Mutational analysis of a nanobody against an archaeal MecI-family regulator

The target is a MecI-family transcriptional regulator from Archaea, possibly a single domain of it.

Target sequence: MVKLDRINLSNEGLTKFFSPIEAQIMEVLWTTEESTTPEISEKTGIPLSSVAGTLDRLVKAGFAKRTMDKSGNRVRYLYSASESMDKTANTITKKVLDSLVDTFGKLAVENFHTYKNNK

Starting nanobody (VHH), numbered sequentially along the chain: DVQLVESGGGLVQAGGSLRLSCAASGFTFSDYNMYWGRQAPGKGREWVSDITARDGIAYYASSVKGRFTISRDNAKNTLYLQMNNLKPEDTALYYCVKLIPIGIGEFDPVWGQGTQVTVSS

A model of the two together, with the target as the first chain:
């Protein structure tokens, strides 16, 4: 289950829903099949320990998965996005819309119809 | 001086059962996830099952799911593998395994000596 703990509408792009570090890591995970912590650190330029801590949070929040690569002589964690970018966007959209309906009732639903009709 | 000593292997007919044990020493057993692996004749090593350190949550390879049950007794520093409905393809040397962290997100496995399981048709 995806957990969305904060939304900051004044931020740009993905940082409305993710911290800046989380957003950079999620972009890597959506464009690769599986990555190690060092590979993500190299691609993002973020220090290894910060990448590791952020990956733990993304896994706990349901945005990322962790598996073990046991194919070689050593074992290492591999990370992937829980869903594609498109499906993640659908999940976030549903949560936000559900929250608006919970808050404003049918006024929110009427506003969705107006928004859709103007698109 | 990590030691992992497996026992309980043997010869068994297809459809039979065996229970493997692994006696662990040289580390705080309850702090570590534990693993079973196996190596069939002429094949590479294969991961079979694992169990988390404190919550005891078990995971299984698809080839053994529903037939094998991993468990642990932290008070006795012992890992178990209950193997039911054994098949000839389960014939292998079975290993108890511990992972040692060697970096962020990387581990070296420590394998025990192994216990032989032979399943006759």
């Amino acid at each position: 289950m995806v957990k969305l703990d904060r939304i900051n509408l004044s931020n740009e792009g993905l940082t409305k829903f993710f911290s800046p570090i989380e957003a950079q890591i999620m972009e890597v995970l959506w464009t690769t099949e599986e990555s190690t912590t060092p590979e993500i650190s190299e691609k993002t330029g973020i220090p290894l320990s910060s990448v590791a801590g952020t990956l733990d949070r993304l896994v706990k929040a349901g945005f990322a998965k962790r598996t073990m690569d046991k194919s070689g002589n050593r074992v290492r964690y591999l990370y992937s996005a829980s869903e594609s970018m498109d499906k993640t966007a659908n999940t976030i959209t549903k949560k936000v819309l559900d929250s608006l309906v919970d808050t404003f009732g049918k006024l929110a639903v009427e506003n969705f119809h107006t928004y859709k009709n103007n698109k | 001086d990590v030691q992992l000593v497996e026992s309980g292997g043997g010869l068994v007919q297809a459809g039979g059962s065996l229970r493997l044990s692994c006696a662990a020493s040289g580390f705080t057993f309850s702090d570590y996830n534990m693993y079973w692996g196996r190596q069939a004749p002429g094949k590479g090593r294969e991961w079979v099952s694992d169990i988390t350190a404190r919550d005891g949550i078990a995971y299984y390879a698809s080839s053994v799911k529903g037939r094998f049950t991993i468990s642990r007794d932290n008070a006795k520093n012992t890992l178990y593998l209950q193997m039911n409905n054994l098949k000839p393809e389960d014939t292998a040397l079975y290993y108890c395994v511990k992972l040692i962290p060697i970096g962020i997100g990387e581990f070296d496995p420590v394998w025990g000596q192994g216990t032989q399981v032979t399943v006759s048709s």

All structures and effects on binding described here come from computation, not from experiment.

The first step combines Gly103Ala and Glu106Leu in the binder's CDR3 loop. Gly103 has no consistent contact with the target, and Glu106 only grazes target Val75 and Arg76. The modelled interface improves, and the double mutant becomes the baseline, the design on which further mutations are made. Ala103 still makes no stable contact, whereas Leu106 packs against target Arg74 and Arg76. Arginine has a hydrocarbon stem beneath its charged tip, and leucine probably covers these stems better than glutamate does.

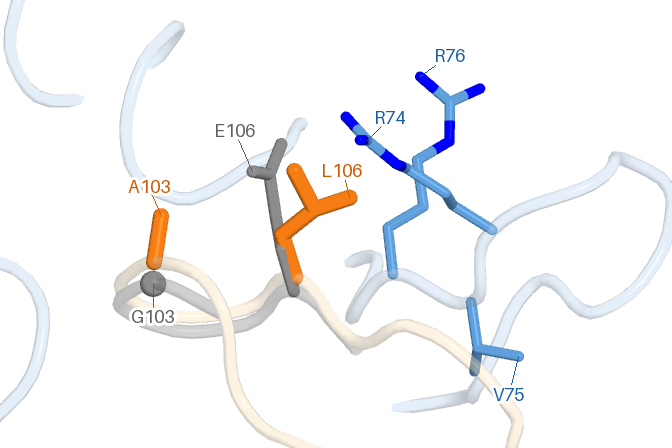
Gly103Ala and Glu106Leu near target Arg74, Val75 and Arg76, with old side chains in gray, new ones in orange and target residues in blue. Only one of the repeated predictions is pictured each time, with dashes for its possible hydrogen bonds; the description keeps to bonds found in a majority of the models.

Phe107Leu and Pro109Glu follow, also in CDR3. Phe107 lies against target Met68, Val75 and Tyr77 and forms a main-chain hydrogen bond with Val75, while Pro109 brushes target Asn73 and Arg74. The variant ranks far worse and is dropped. It has no reliable bound pose, so its contacts cannot be read. Leucine may be too small to replace the aromatic ring, but the loss of the loop-stiffening proline could also contribute.

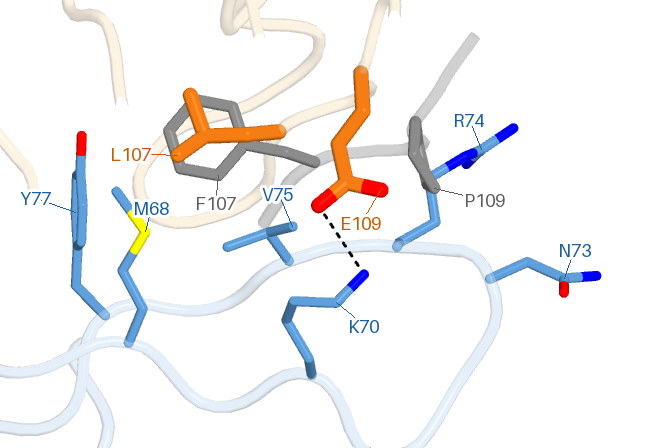
Phe107Leu and Pro109Glu with target Met68, Lys70, Asn73, Arg74, Val75 and Tyr77.

Ile57Thr changes a CDR2 residue that has no lasting contact with the target. Predicted binding is essentially unchanged, and the baseline keeps isoleucine. Thr57 likewise finds no partner, which probably explains the tolerance. Elsewhere, binder Tyr35 gains a contact with target Met68, without evident benefit.

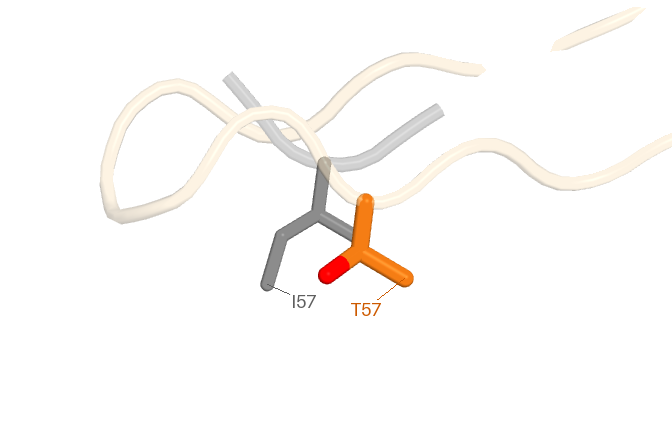
Ile57Thr, with no target residue near enough to be drawn.

In the same loop, Asp55Glu lengthens an acidic side chain that does not engage the target in the baseline. The design ranks about the same, so Asp55 stays. Glu55 makes no stable contact either, and an extra methylene group with the same charge presumably matters little here.

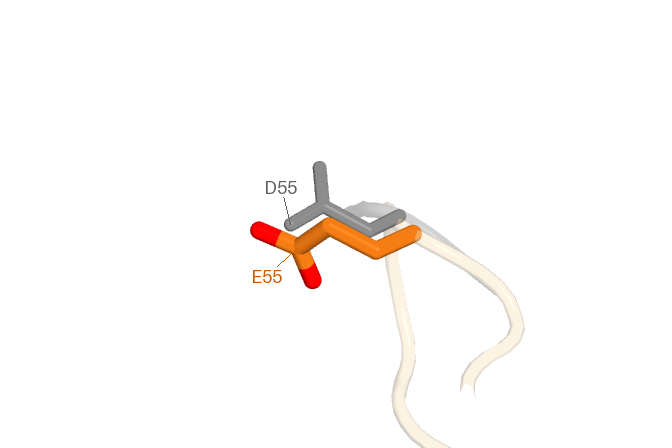
Asp55Glu, with no target residue within drawing range.

Leu106Glu next restores the starting residue where leucine rests on target Arg74 and Arg76, leaving binder Ala103 in place. This variant is predicted to bind more weakly, and leucine is retained. Glu106 again only skims target Val75 and Arg76, forming no salt bridge despite the nearby arginines. The reversion isolates position 106 and shows that leucine contributes to the earlier gain, probably through nonpolar packing.

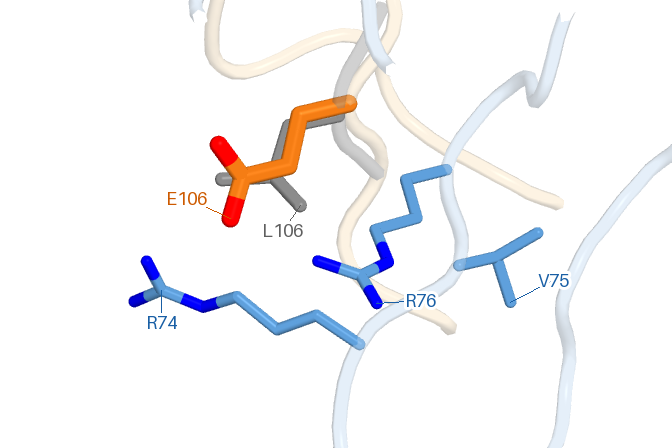
Leu106Glu beside target Arg74, Val75 and Arg76.

Phe107Tyr adds a hydroxyl to the ring that sits among target Met68, Val75 and Tyr77. The modelled interface deteriorates sharply, and the mutation is rejected. The binder can no longer be placed with confidence. Because this is the only change, aromatic character alone is evidently insufficient; the site may lack room for the hydroxyl or bury it without a hydrogen-bonding partner.

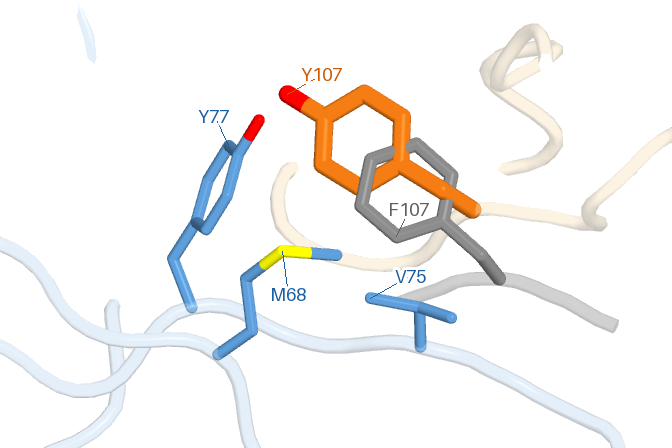
Phe107Tyr with target Met68, Val75 and Tyr77.

Leu106Trp and Phe107Arg together replace the leucine lying along target Arg74 and Arg76 and the phenylalanine contacting target Met68, Val75 and Tyr77. The pair is predicted to diminish binding greatly and is not kept. No trustworthy pose emerges. A charge in the largely nonpolar phenylalanine site is a plausible cause, although the effect of the bulky tryptophan cannot be separated from it.

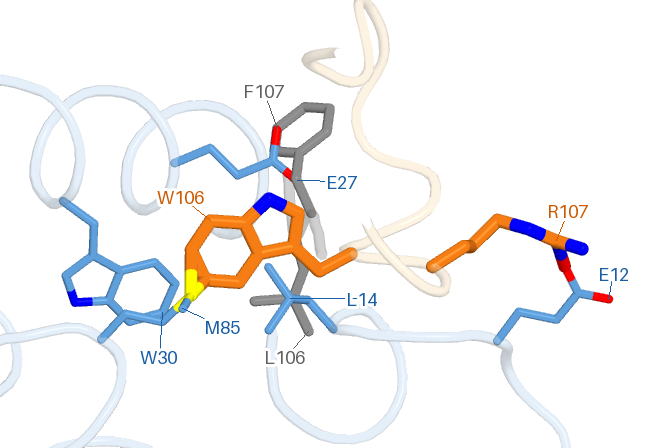
Leu106Trp and Phe107Arg, with the old binder overlaid on the new pose and target Glu12, Leu14, Glu27, Trp30 and Met85 drawn.

Gly105Asp adds a side chain to a CDR3 residue whose backbone hydrogen-bonds to that of target Tyr77. The ranking hardly moves, and glycine remains in the baseline. Asp105 preserves the backbone bond, hydrogen-bonds to target Thr37 and Tyr79, and packs against Tyr77 and Tyr79; binder Tyr35 also picks up target Met68. The cost of stripping water from the carboxylate may offset these additions.

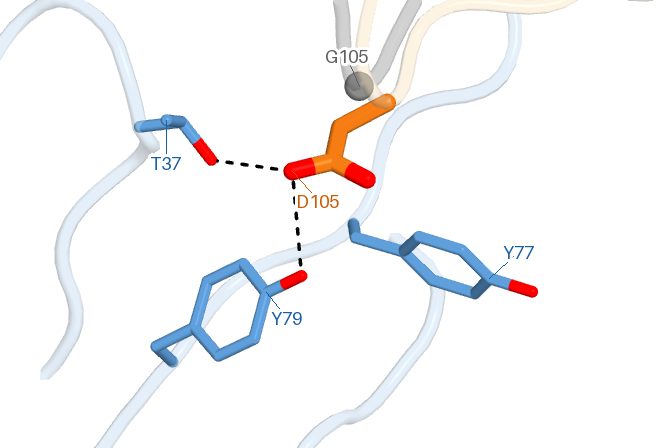
Gly105Asp with target Thr37, Tyr77 and Tyr79.

The next step pairs Gly105Leu with Pro109Ser, altering the glycine bonded to target Tyr77 and the proline that lightly touches target Asn73 and Arg74. Binding is predicted to be much weaker, so the baseline stands. The pose is too uncertain to assign contacts. A branched leucine could crowd the backbone pairing, or serine could loosen the loop, and this step does not distinguish the two.

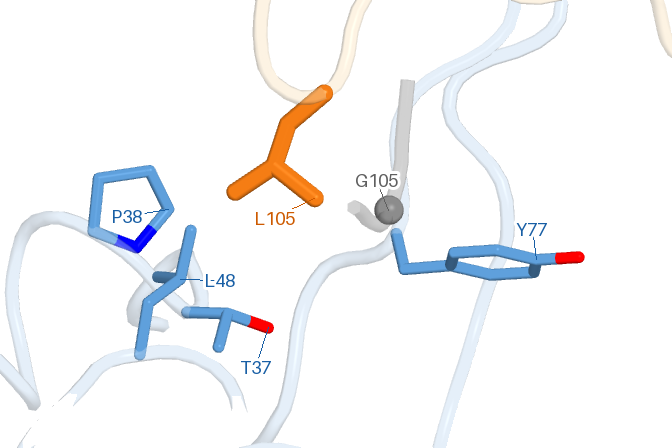
Gly105Leu with target Thr37, Pro38, Leu48 and Tyr77.

Tyr35Asp in CDR1 is then combined with Gly105Arg. In the baseline, Tyr35 leans on target Lys70, and Gly105 makes its main-chain bond to target Tyr77. This design ranks far worse and is discarded, with no dependable model of the complex. Each mutation puts a charge at the interface, and arginine also adds considerable bulk, so either could be responsible.

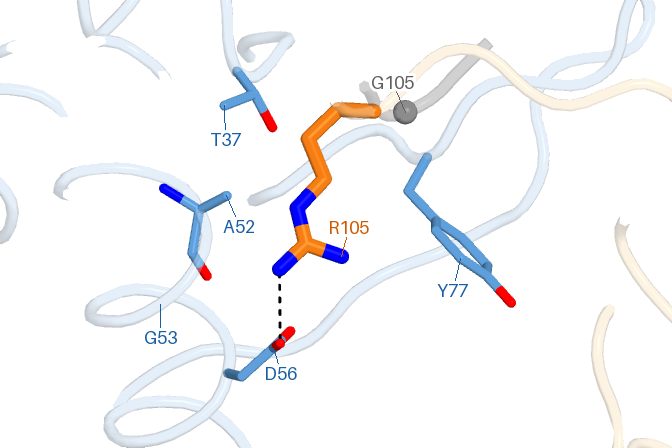
Gly105Arg with target Thr37, Ala52, Gly53, Asp56 and Tyr77.

Asp50Gln and Phe107Arg change the CDR2 aspartate that forms a salt bridge with target Lys70 and the ring that meets target Met68, Val75 and Tyr77. Predicted binding falls steeply, and neither mutation is adopted. The binder's position is again unresolved. Both variants carrying Arg107 fare badly, which casts suspicion on that residue, but neutralizing Asp50 may have its own cost.

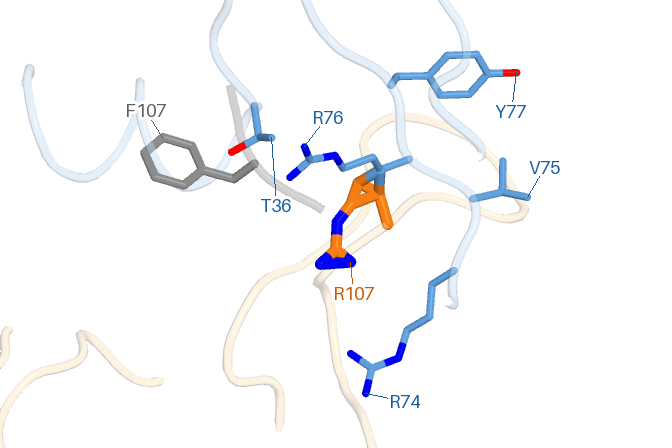
Phe107Arg, with the old binder overlaid on the new pose, alongside target Thr36, Arg74, Val75, Arg76 and Tyr77.

Asp108Gln replaces a CDR3 residue that both packs against target Arg74 and forms a salt bridge with it. The variant is predicted to bind about as tightly as the baseline, which keeps aspartate. Gln108 hydrogen-bonds to the same arginine, suggesting that a neutral polar contact can stand in for the charge pair.

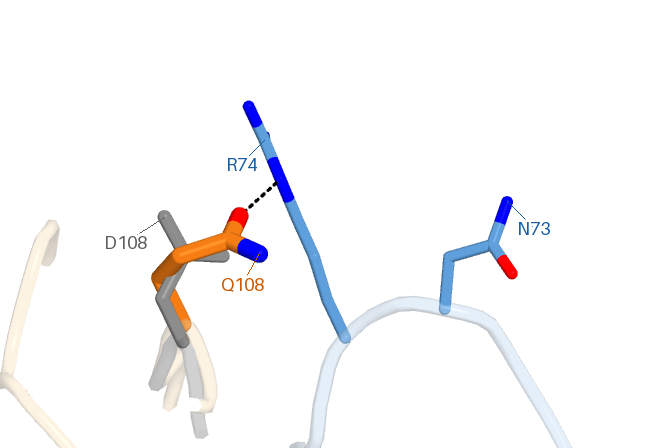
Asp108Gln near target Asn73 and Arg74.

Leu106Phe places an aromatic ring at the position contacting target Arg74 and Arg76. There is no appreciable change in rank, and leucine stays. Phe106 keeps both arginine contacts and reaches target Thr36 and Pro38. However, binder framework residue Trp47 loses its packing with target Val75, as does binder Asp108 with target Arg74, so gains and losses may cancel.

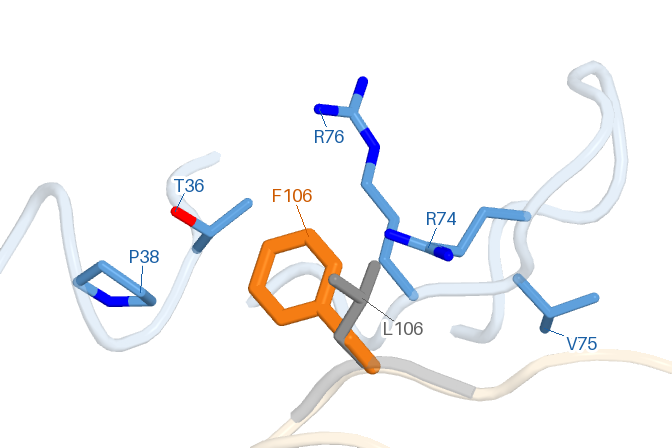
Leu106Phe with target Thr36, Pro38, Arg74, Val75 and Arg76.

Tyr35Met exchanges the CDR1 ring resting on target Lys70 for a slimmer, flexible side chain. The mutation is predicted to boost binding greatly and joins Ala103 and Leu106 in the baseline. Met35 itself makes only glancing contact with target Met68, but its surroundings rearrange. Binder Asn33 gains a hydrogen bond to target Tyr77. Binder Trp47 gives up its packing on target Lys70 and Val75, along with its hydrogen bond to the Lys70 backbone, and settles against Thr67 and Met68. In this model, binder Asp50 pairs with target Arg66, and binder Asp55 with target Lys60. The benefit is probably indirect: removing the tyrosine may let this face of the nanobody seat better on the target strand.

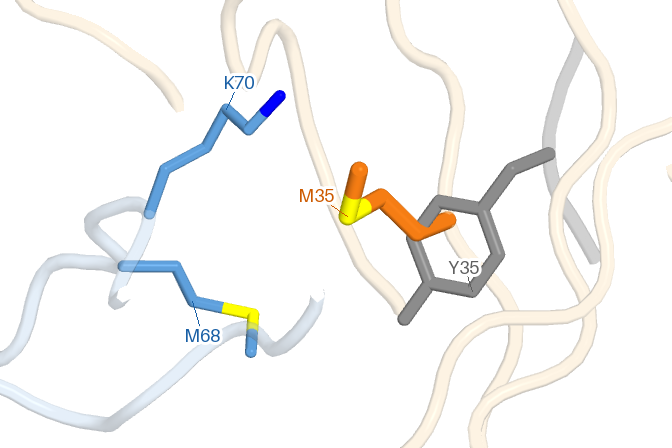
Tyr35Met with target Met68 and Lys70.

Leu106Phe is then tested on the Met35 baseline, where leucine still lies against target Arg74 and Arg76. The two designs rank about equally, and phenylalanine is not carried forward. The ring contacts target Thr36, Pro38 and Arg76 but no longer Arg74, while binder Pro109 gains packing with target Val75. Position 106 appears to accept either hydrophobic residue, with no net reward for the larger one.

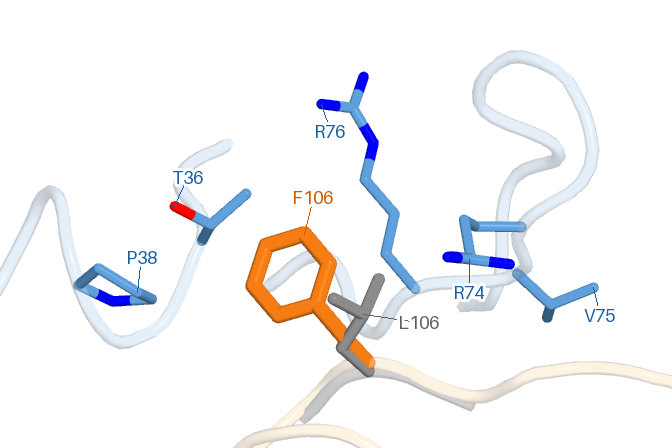
Leu106Phe in the Met35 design, with target Thr36, Pro38, Arg74, Val75 and Arg76.

Ile102Asp and Ile104Leu alter two CDR3 isoleucines. Ile102 packs against target Arg74, and Ile104 against the target's helical residues Thr37, Leu48 and Ser49. The modelled interface deteriorates markedly, and both isoleucines are retained. Asp102 forms a salt bridge with Arg74, but Leu104 merely grazes target Pro38. Binder Leu99 and Phe107 lose target Met68, and the backbone bond from binder Gly105 to target Tyr77 disappears. New contacts from binder Ile57 and Tyr59 to target Asp56, and from binder Asp108 to Arg74, do not compensate. The loop seems to be displaced, though neither mutation can be singled out.

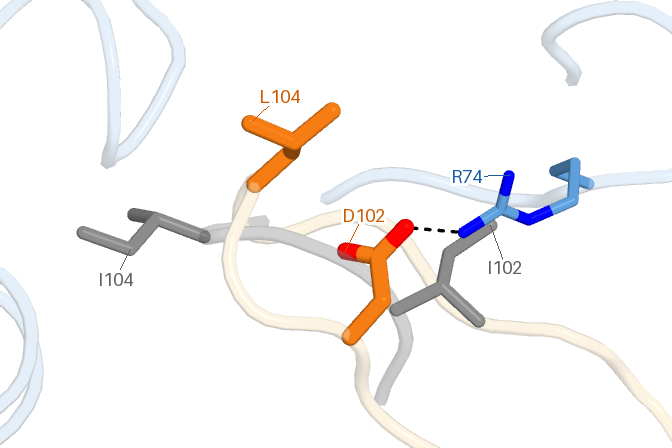
Ile102Asp and Ile104Leu near target Arg74, with the old binder overlaid on the new pose.

Met35Leu and Ile57Val are conservative changes to residues that, in this baseline, lightly touch target Met68 and Lys60, respectively. The combination ranks far worse and is set aside. Leu35 now packs against Met68, while Val57 contacts target Val59 and Lys60 and makes a backbone hydrogen bond to Arg66. Binder Asp50 gains a hydrogen bond to target Tyr77, binder Tyr59 reaches target Thr67, and binder Trp47 trades Thr67 for Val75. Yet binder Leu99 and Phe107 again lose Met68. That loss may outweigh the added contacts, but its source within the pair is unresolved.

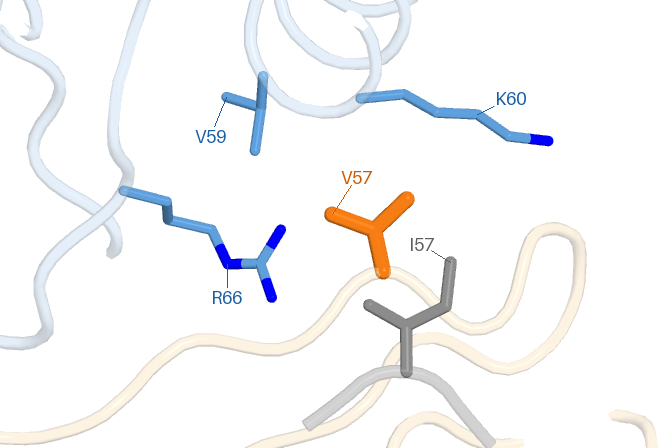
Ile57Val with target Val59, Lys60 and Arg66.

The best design overall carries Tyr35Met, Gly103Ala and Glu106Leu. It ranks far better than the starting nanobody, and its interface is predicted with confidence.

Final sequence: DVQLVESGGGLVQAGGSLRLSCAASGFTFSDYNMMWGRQAPGKGREWVSDITARDGIAYYASSVKGRFTISRDNAKNTLYLQMNNLKPEDTALYYCVKLIPIAIGLFDPVWGQGTQVTVSS

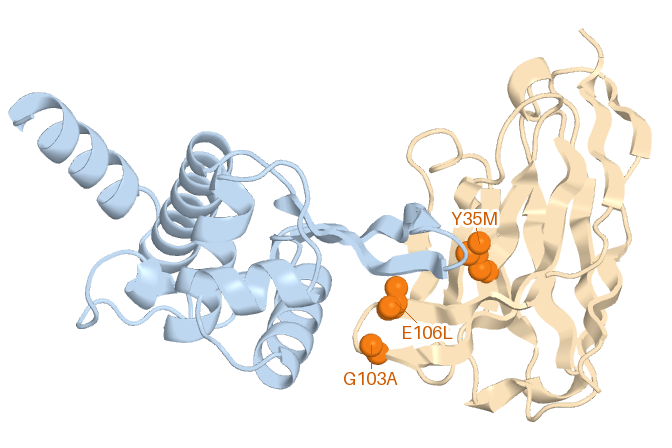
The final complex, with the target in pale blue, the binder in pale orange and the side chains that differ from the start as orange spheres.

The predictions favor a binder whose CDR3 pairs with the target strand, through backbone bonds from Gly105 to target Tyr77 and from Phe107 to target Val75, and surrounds that pairing with nonpolar side chains. Position 107 calls for phenylalanine, which shares target Met68 with binder Leu99. Position 106 suits leucine or phenylalanine better than glutamate, despite the neighboring target arginines. Binder Ile102 and Pro109 cover target Arg74, and binder Ile104 reaches the target helices, although none of these is tested alone.

Outside CDR3, the models prefer methionine to tyrosine at binder position 35, with binder Trp47 on target Thr67 and Met68. Polar links run from binder Asn33, Asp50 and Asp55 to target Tyr77, Arg66 and Lys60, respectively. Binder Glu55, Thr57, Asp105 and Gln108 are tolerated without gain, but are examined only alongside Tyr35.

The predictions argue against tyrosine at 107 and, less directly because the changes are paired, against leucine or arginine at 105 or 107 and replacement of Pro109. Ile102Asp with Ile104Leu and Met35Leu with Ile57Val are also disfavored. Both add contacts elsewhere while CDR3 loses its hold on target Met68, which suggests that preserving this central packing matters more than extending the interface.